# A minibinder against dTDP-fucosamine acetyltransferase

The target is dTDP-fucosamine acetyltransferase, and the binder is a 66-residue miniprotein.

Target sequence: MSATHDQTSIRTATPDDVSAMLTFDAYASTDARRGQFLGESVDQQQCQVAVQSGVVIGYVVLTYSFFDYGFINLVVVAPGYQRQGIARRLLLAAEARCTTQKLFISTNQSNLPSRRLILKAGFEPSGVIENLDEQDPELVYFKRIR

Starting binder sequence: MSIKVRARRQGGDLVIIIEIRAPREEQEEIIEEIRRAFREAFGDSRARLNIVLSGERIYVLIRIEQ

This is the structural model for those sequences.
Amino acid sequence: MSATHDQTSIRTATPDDVSAMLTFDAYASTDARRGQFLGESVDQQQCQVAVQSGVVIGYVVLTYSFFDYGFINLVVVAPGYQRQGIARRLLLAAEARCTTQKLFISTNQSNLPSRRLILKAGFEPSGVIENLDEQDPELVYFKRIR
Amino acid sequence: MSIKVRARRQGGDLVIIIEIRAPREEQEEIIEEIRRAFREAFGDSRARLNIVLSGERIYVLIRIEQ
């Protein structure tokens, strides 16, 4: 008999979900700018959560502040739930909700797992932003979704 | 107004999350009271305050290093 299959669903975040996000996202709990951004994103319905067995285990934020195109600002998965394809599902959910023909995402050059995930999701390189983090440039990726 | 408190270990630190439900027009005053209370209670300790707003909720995060 196969192992029990847990179902993960993705839905729009509500203010009630923020407590769980702050619990597993160490950066959001310690960086006031990230915490404020997360709260605002939830209020503007720009945040989706991944839920497994009633527990919020990840989230994605999609905004339109990148030259008015869709931009995936954050993809975070709780440490105990990584490598289960949840981050990819969150990217796909954000893509499905994107209202522009072009979608952007970025990650640090040093973040090889994120770079691989982004490329497997069908994005292609679209530029580099220096000087956001010291000696670790931000790689920008692009996908045409219509 | 309701208040819920959770505490949890995270990387050796104690993280306290306080959820305060308050109308948006009252939030700024409540936040100022919270900042003042935090300074009085933790002024020279290894504690950090972060405040997150969403809807009619104020999430107060206190991280205490150990």
């Amino acid at each position: 008999m196969s192992a029990t299959h847990d179902q993960t669903s993705i839905r729009t975040a509500t203010p009630d979900d923020v407590s769980a996000m702050l619990t597993f996202d160490a950066y959001a709990s310690t960086d006031a700018r990230r915490g404020q951004f997360l709260g605002e994103s939830v209020d503007q319905q720009q945040c989706q959560v991944a839920v497994q067995s009633g527990v919020v285990i990840g989230y994605v934020v999609l905004t339109y502040s990148f030259f008015d195109y869709g931009f995936i600002n954050l993809v975070v998965v709780a440490p105990g739930y990584q490598r289960q394809g949840i981050a990819r599902r969150l990217l796909l959910a954000a893509e499905a909700r994107c209202t522009t023909q072009k979608l952007f995402i970025s990650t640090n050059q040093s973040n090889l797992p994120s770079r691989r995930l982004i490329l497997k999701a069908g994005f292609e390189p679209s530029g580099v932003i220096e000087n956001l983090d010291e000696q670790d440039p931000e790689l920008v990726y692009f996908k045409r979704i219509r | 107004m309701s208040i819920k408190v959770r505490a949890r270990r995270q990387g050796g630190d104690l993280v306290i999350i306080i959820e305060i439900r308050a109308p948006r027009e009252e939030q700024e005053e409540i936040i100022e009271e919270i900042r003042r209370a935090f300074r009085e209670a933790f002024g020279d300790s290894r504690a950090r305050l972060n405040i997150v707003l969403s809807g009619e909720r104020i999430y107060v995060l206190i991280r205490i290093e150990q």

Every structure described here, and every gain, loss or unchanged outcome, is computed rather than measured.

The starting design lays a four-stranded sheet against a largely helical patch of the target. On strand 3, binder Val52 rests on target Leu22 and Gly35, while binder Ser54 and the adjoining Gly55 hydrogen-bond to target Asp43. From strand 4, binder Tyr59 covers target Val18, Ser19 and Leu22, and binder Leu61 meets target Leu22 and Ser29. Strand 1 reaches target Thr23 and Ala26.

## 1. Variant V52I

Binder Val52, which sits against target Leu22 and Gly35, is enlarged by one carbon to isoleucine. The variant is a poorer predicted binder than the starting design and is set aside. It has no reliable modelled placement on the target, which suggests that there is little spare room here.

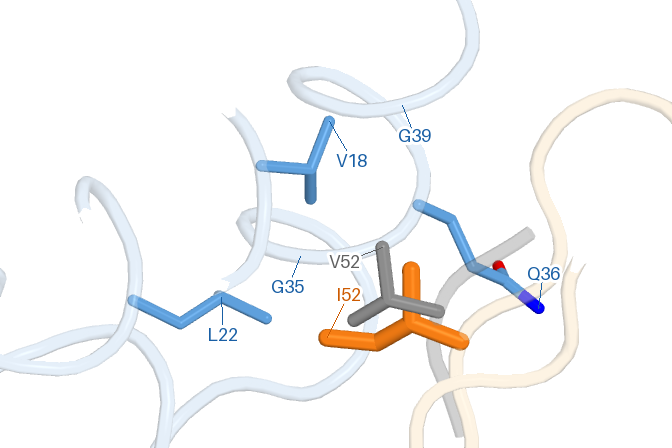
V52I, with the old side chain in gray, the new one in orange, and target residues including Leu22 and Gly35 in blue. Here and below, any dashes link polar atoms that lie close in one sampled model; the text goes by what most predictions agree on, which may be fewer bonds.

## 2. Variant R57M

Methionine replaces binder Arg57, which forms a salt bridge from strand 4 to target Asp16. The result is a far better predicted binder and becomes the best design so far.

Met57 lies against target Pro15. Binder Arg6, Glu19 and Tyr59 each gain a hydrogen bond to target Ser19, and Glu19 no longer sits near the like charge of target Asp16. A flexible nonpolar chain on the proline ring may be worth more than a salt bridge that competes with water, and the adjustments nearby probably help.

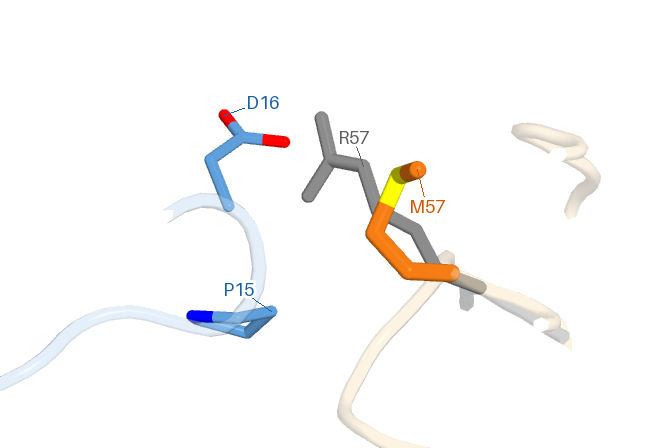
R57M beside target Pro15 and Asp16.

## 3. Variant R6F

With Met57 carried forward, binder Arg6 on strand 1 hydrogen-bonds to target Ser19 and Thr23. Changing it to phenylalanine gives a poorer predicted binder, and arginine stays. The ring makes no lasting contact, and binder Tyr59 loses its bond to the target Ser19 backbone. These hydroxyl and backbone groups appear to need a hydrogen-bond donor, which the phenyl ring lacks.

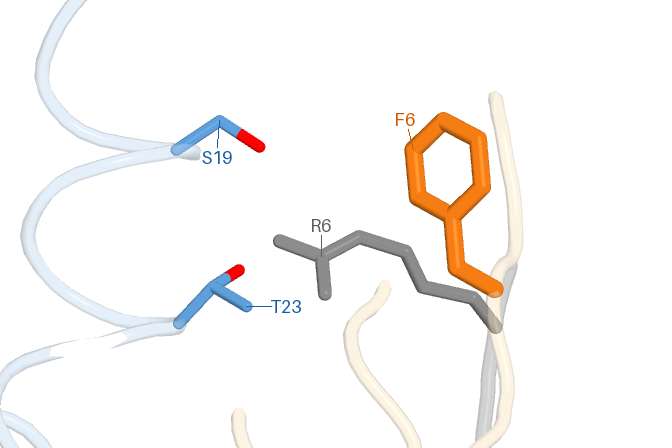
R6F beside target Ser19 and Thr23.

## 4. Variant V52A

Alanine removes the two methyl groups with which binder Val52 meets target Leu22 and Gly35. This is a much poorer predicted binder than the best design so far. No dependable binding arrangement emerges, plausibly because alanine is too short to fill the space between those target residues.

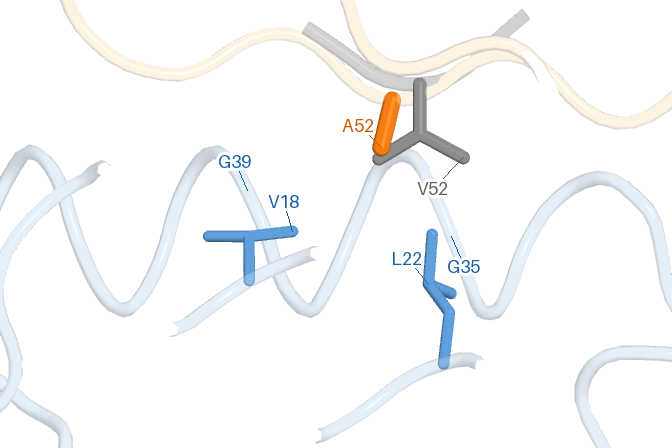
V52A among target Val18, Leu22, Gly35 and Gly39.

## 5. Variant L53N

Binder Leu53, on strand 3, only grazes target Gly39, Glu40 and Asp43. With asparagine there, the design is a far poorer predicted binder.

The Asn53 backbone bonds to target Gln36, and binder Asn50 and Ser54 gain bonds to the target backbone, while binder Tyr59 loses its bond to target Ser19. These contacts do not explain so large a decline. One possibility is that asparagine, a poor strand former, weakens the sheet.

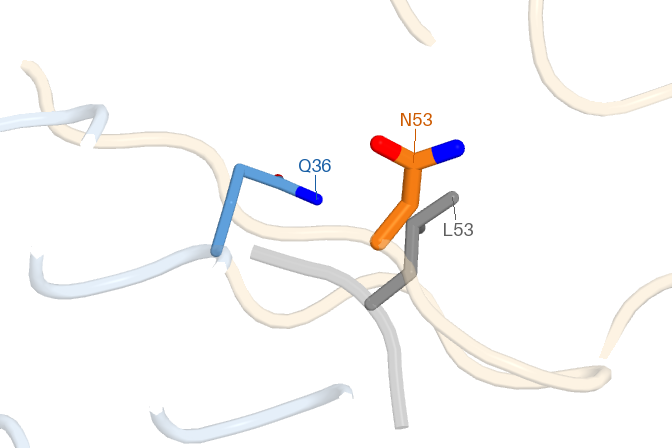
L53N beside target Gln36.

## 6. Variant V52L

Leucine takes the place of binder Val52 against target Leu22 and Gly35, lengthening the side chain and moving its branch outward. The variant is a much poorer predicted binder, and its position on the target is uncertain. Since leucine is also nonpolar, shape seems to matter here as well as hydrophobicity.

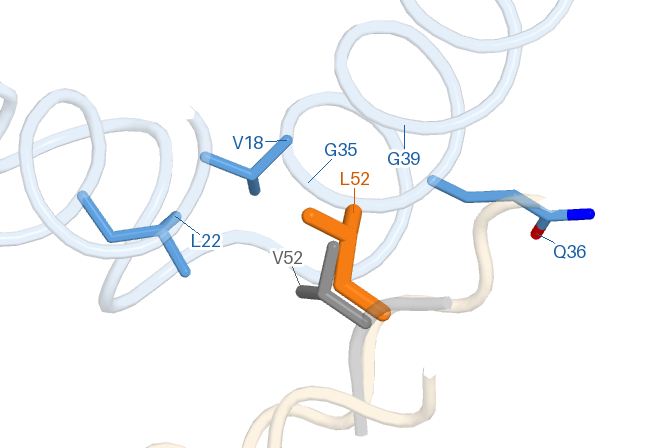
V52L among target Val18, Leu22, Gly35, Gln36 and Gly39.

## 7. Variant L61P

Binder Leu61, which contacts target Leu22 and Ser29 from strand 4, becomes proline. A far poorer predicted binder results. Proline touches the same two residues, and binder Ile17 and Arg48 gain contacts, but binder Arg6 loses its bonds to target Ser19 and Thr23. Lacking a backbone NH, proline probably distorts the sheet, with effects that reach strand 1.

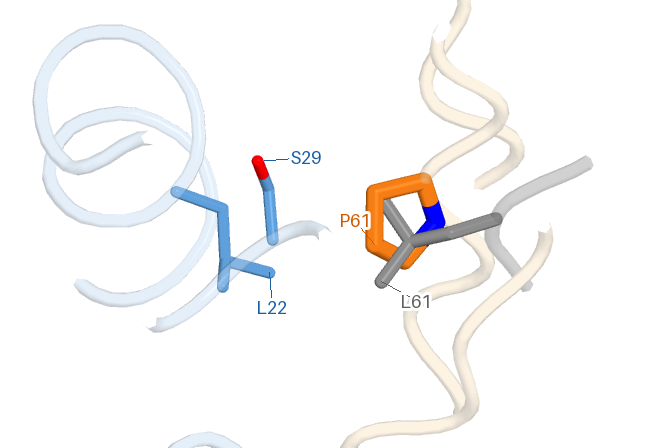
L61P beside target Leu22 and Ser29.

## 8. Variant V52N

Asparagine puts an amide where binder Val52 touches target Leu22 and Gly35. Compared with the best design so far, this is a much poorer predicted binder. It cannot be placed on the target with confidence, perhaps because the amide would have to shed water without finding suitable partners.

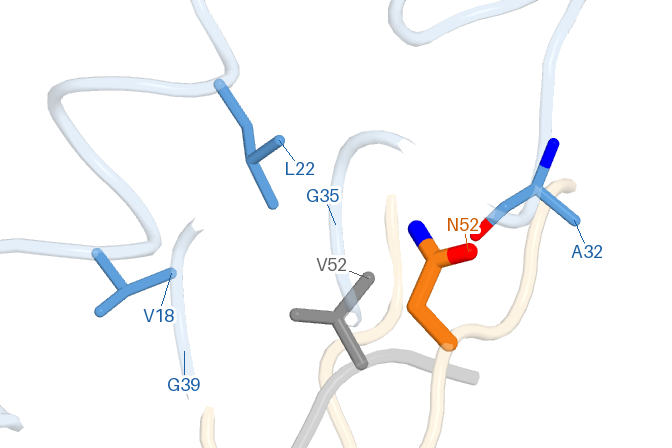
V52N among target Val18, Leu22, Ala32, Gly35 and Gly39.

## 9. Variant G55L

Binder Gly55, a loop residue whose backbone hydrogen-bonds to target Asp43, is changed to leucine. The variant is a far poorer predicted binder, with no well-defined complex. The turn may need backbone angles that favor glycine, or the added side chain may crowd the target.

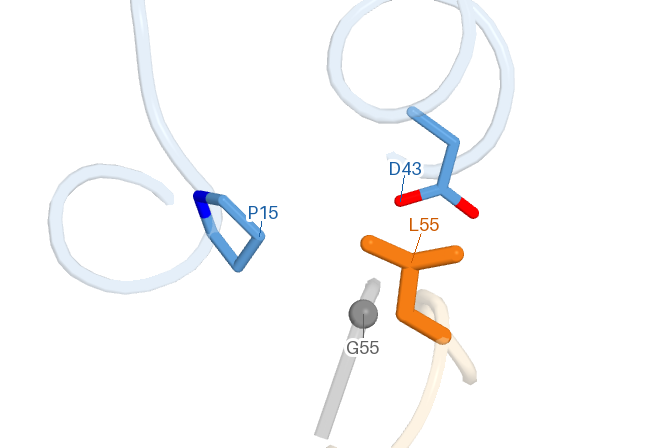
G55L beside target Pro15 and Asp43.

## 10. Variant R63Y

On strand 4, binder Arg63 lightly brushes target Thr30 in the best design so far. Tyrosine in its place makes a much poorer predicted binder, whose placement is unreliable. Losing so faint a contact hardly accounts for this, though a rigid ring may fit badly where a flexible chain can bend away.

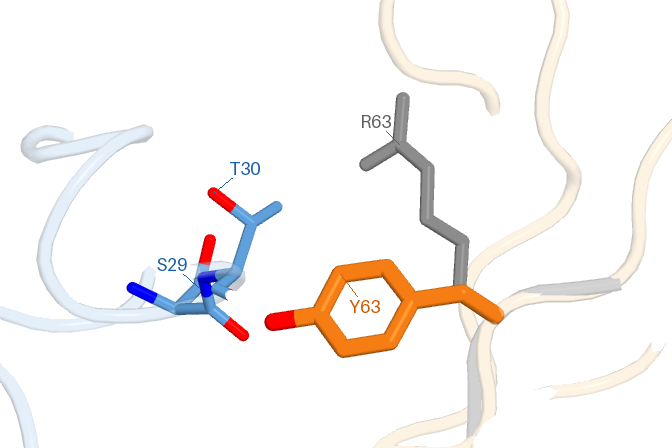
R63Y, with the variant laid onto the earlier design's pose, beside target Ser29 and Thr30.

## 11. Variant L53K

Lysine replaces binder Leu53, which skims target Gly39, Glu40 and Asp43. The variant is about as good a predicted binder as before, and leucine is retained. Lys53 makes only glancing contact with target Gly39 and Asp43.

Binder Tyr59 loses its bond to target Ser19, as in L53N, so that loss is unlikely to explain the asparagine result. Lysine may simply suit a strand better than asparagine does.

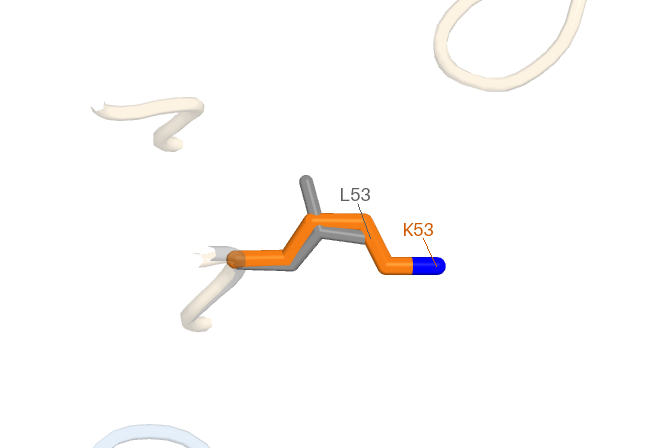
L53K, with no target residue close enough to be drawn.

## 12. Variant R8K

Binder Arg8, on strand 1, leans on target Thr23 and hydrogen-bonds to its backbone. Exchanging it for lysine leaves predicted binding essentially unchanged, and the edit is not adopted. Lys8 keeps the backbone bond without the packing, so one long, positive donor apparently stands in for another.

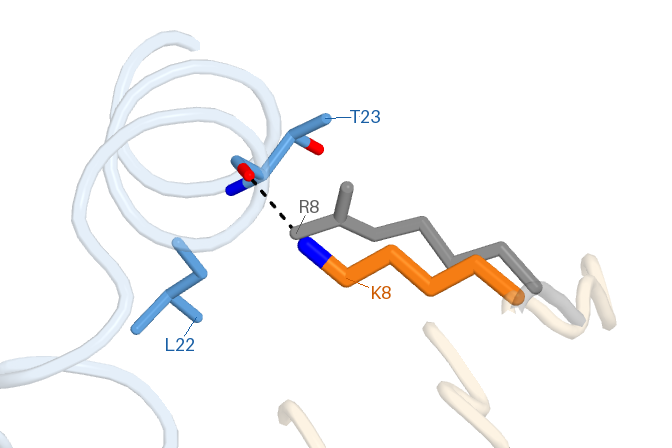
R8K beside target Leu22 and Thr23.

## 13. Variant R8I

The same binder Arg8, with its packing and hydrogen bond at target Thr23, now becomes isoleucine. This is a better predicted binder, and the edit joins R57M in the best design so far.

Ile8 gives up the hydrogen bond but still rests on Thr23. Nearby, binder Gln10 gains bonds to target Ser29 and to the backbone of target Leu22 and Thr23. A compact, strand-favoring side chain may let Gln10 approach in a way that the longer arginine and lysine do not.

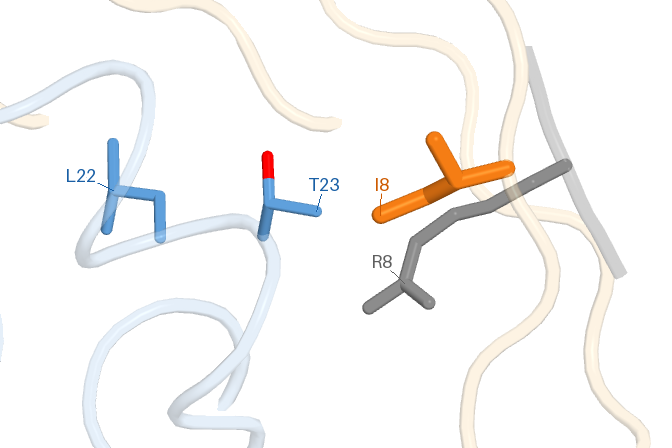
R8I beside target Leu22 and Thr23.

## 14. Variant S54E

Binder Ser54, which touches target Pro15 and hydrogen-bonds to target Asp43, is changed to glutamate. Against the design carrying Ile8 and Met57, the variant is a far poorer predicted binder and has no trustworthy placement. The likely cause is that a small donor gives way to a larger, negative group next to the Asp43 carboxylate.

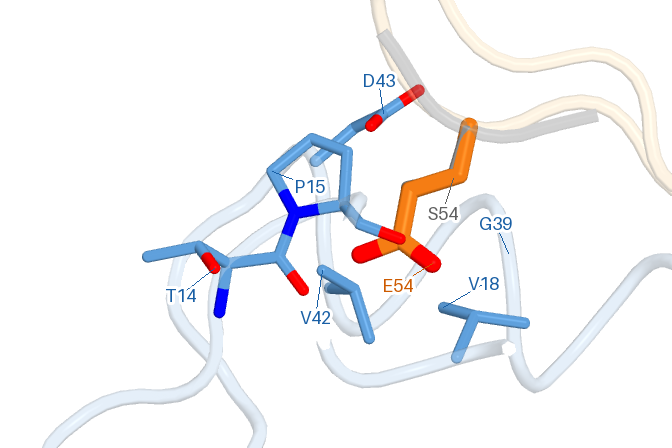
S54E, with the variant laid onto the earlier design's pose, among target residues including Pro15, Val42 and Asp43.

## 15. Variant V52Q

Glutamine brings a longer, polar chain to the site where binder Val52 meets target Leu22 and Gly35. The result is a much poorer predicted binder.

Gln52 contacts target Leu22 and Ala32 and bonds to the backbone of target Ala28, Asp31, Arg34 and Gly35. However, the binder shifts: its Arg6 loses bonds to target Ser19 and Thr23, and its Ile8 leaves Thr23 as its Gln10 and Ile17 move in. Satisfying the amide seems to come at the expense of the wider fit.

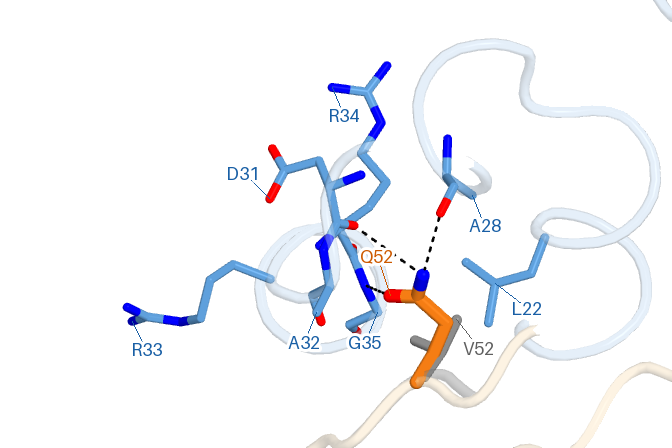
V52Q, with the old binder laid onto the new pose, among target residues including Leu22, Ala28, Asp31, Ala32 and Gly35.

## 16. Variant V15N

Binder Val15, on strand 2, has no persistent contact with the target. Replacing it with asparagine gives a poorer predicted binder. Asn15 likewise makes no steady contact, yet binder Ile8 comes off target Thr23 and binder Gln10 loses its bonds to the target backbone. Valine probably supports the neighboring strand that presents those two residues.

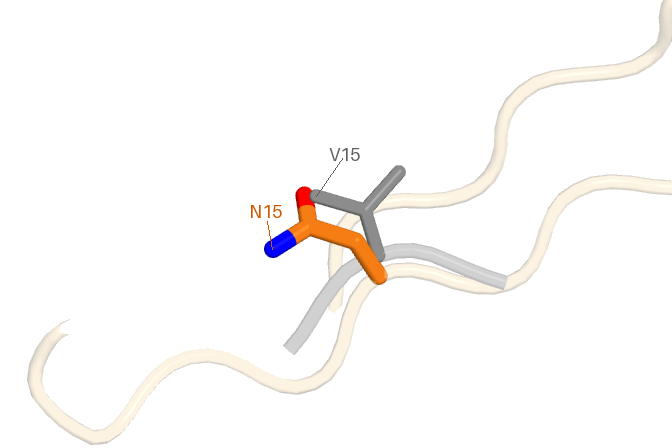
V15N, with no target residue near enough to be drawn.

## 17. Variant R63Q

In the best design so far, binder Arg63 hydrogen-bonds to target Ser29 and Thr30. With glutamine there, the variant is a comparable predicted binder, and arginine is kept. Binder Gln63 and Gln10 settle against target Thr30, while binder Asn50 loses its bond to target Ser29 and binder Val52 its contact with target Leu22. The changes may offset one another, and the contrast with tyrosine hints that flexibility matters more than charge.

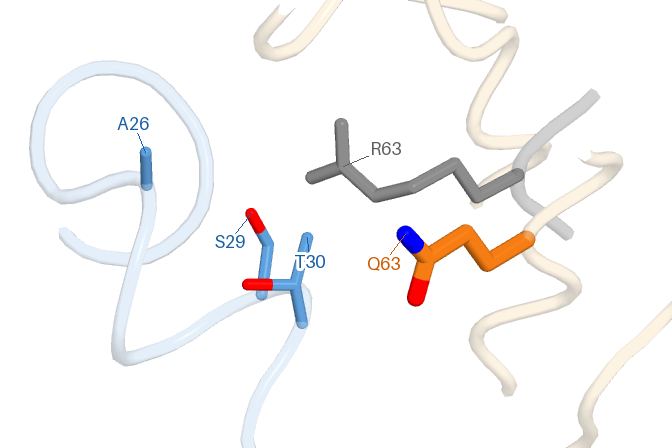
R63Q beside target Ala26, Ser29 and Thr30.

## What this target wants from a binder

The best design overall carries R57M and R8I. It is a far better predicted binder than the start, and its interface is modelled with confidence.

Final binder sequence: MSIKVRAIRQGGDLVIIIEIRAPREEQEEIIEEIRRAFREAFGDSRARLNIVLSGEMIYVLIRIEQ

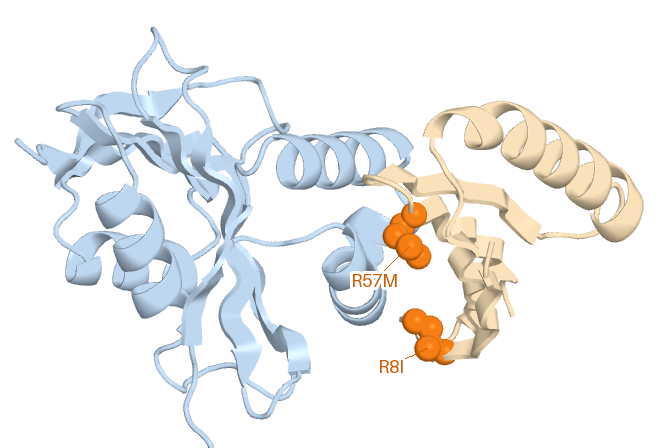
The whole final complex, with the target in pale blue, the binder in pale orange, and the side chains changed by R8I and R57M as orange spheres.

The predictions favor a closely fitted nonpolar center, with binder Val52, Tyr59 and Leu61 gathered around target Leu22. At position 52, valine outperforms every smaller, larger or polar replacement tried, and the similarly branched isoleucine costs least. Toward the edges, they favor methionine at binder position 57 against target Pro15 and isoleucine at position 8 against target Thr23, each in place of arginine.

Polar contacts surround this center. The favored arrangement keeps a donor at binder position 6 for target Ser19 and Thr23, binder Gln10 within reach of the target backbone, and the small binder residues Ser54 and Gly55 beside target Asp43. Binder position 53 accepts leucine or lysine, and position 63 arginine or glutamine.

On the binder, the predictions argue against glutamate at 54, bulk at 55, and the aromatic rings tried at 6 and 63. They also disfavor residues likely to unsettle the sheet, such as proline at 61 or asparagine at 15 and 53, even where the side chain scarcely meets the target or new hydrogen bonds appear.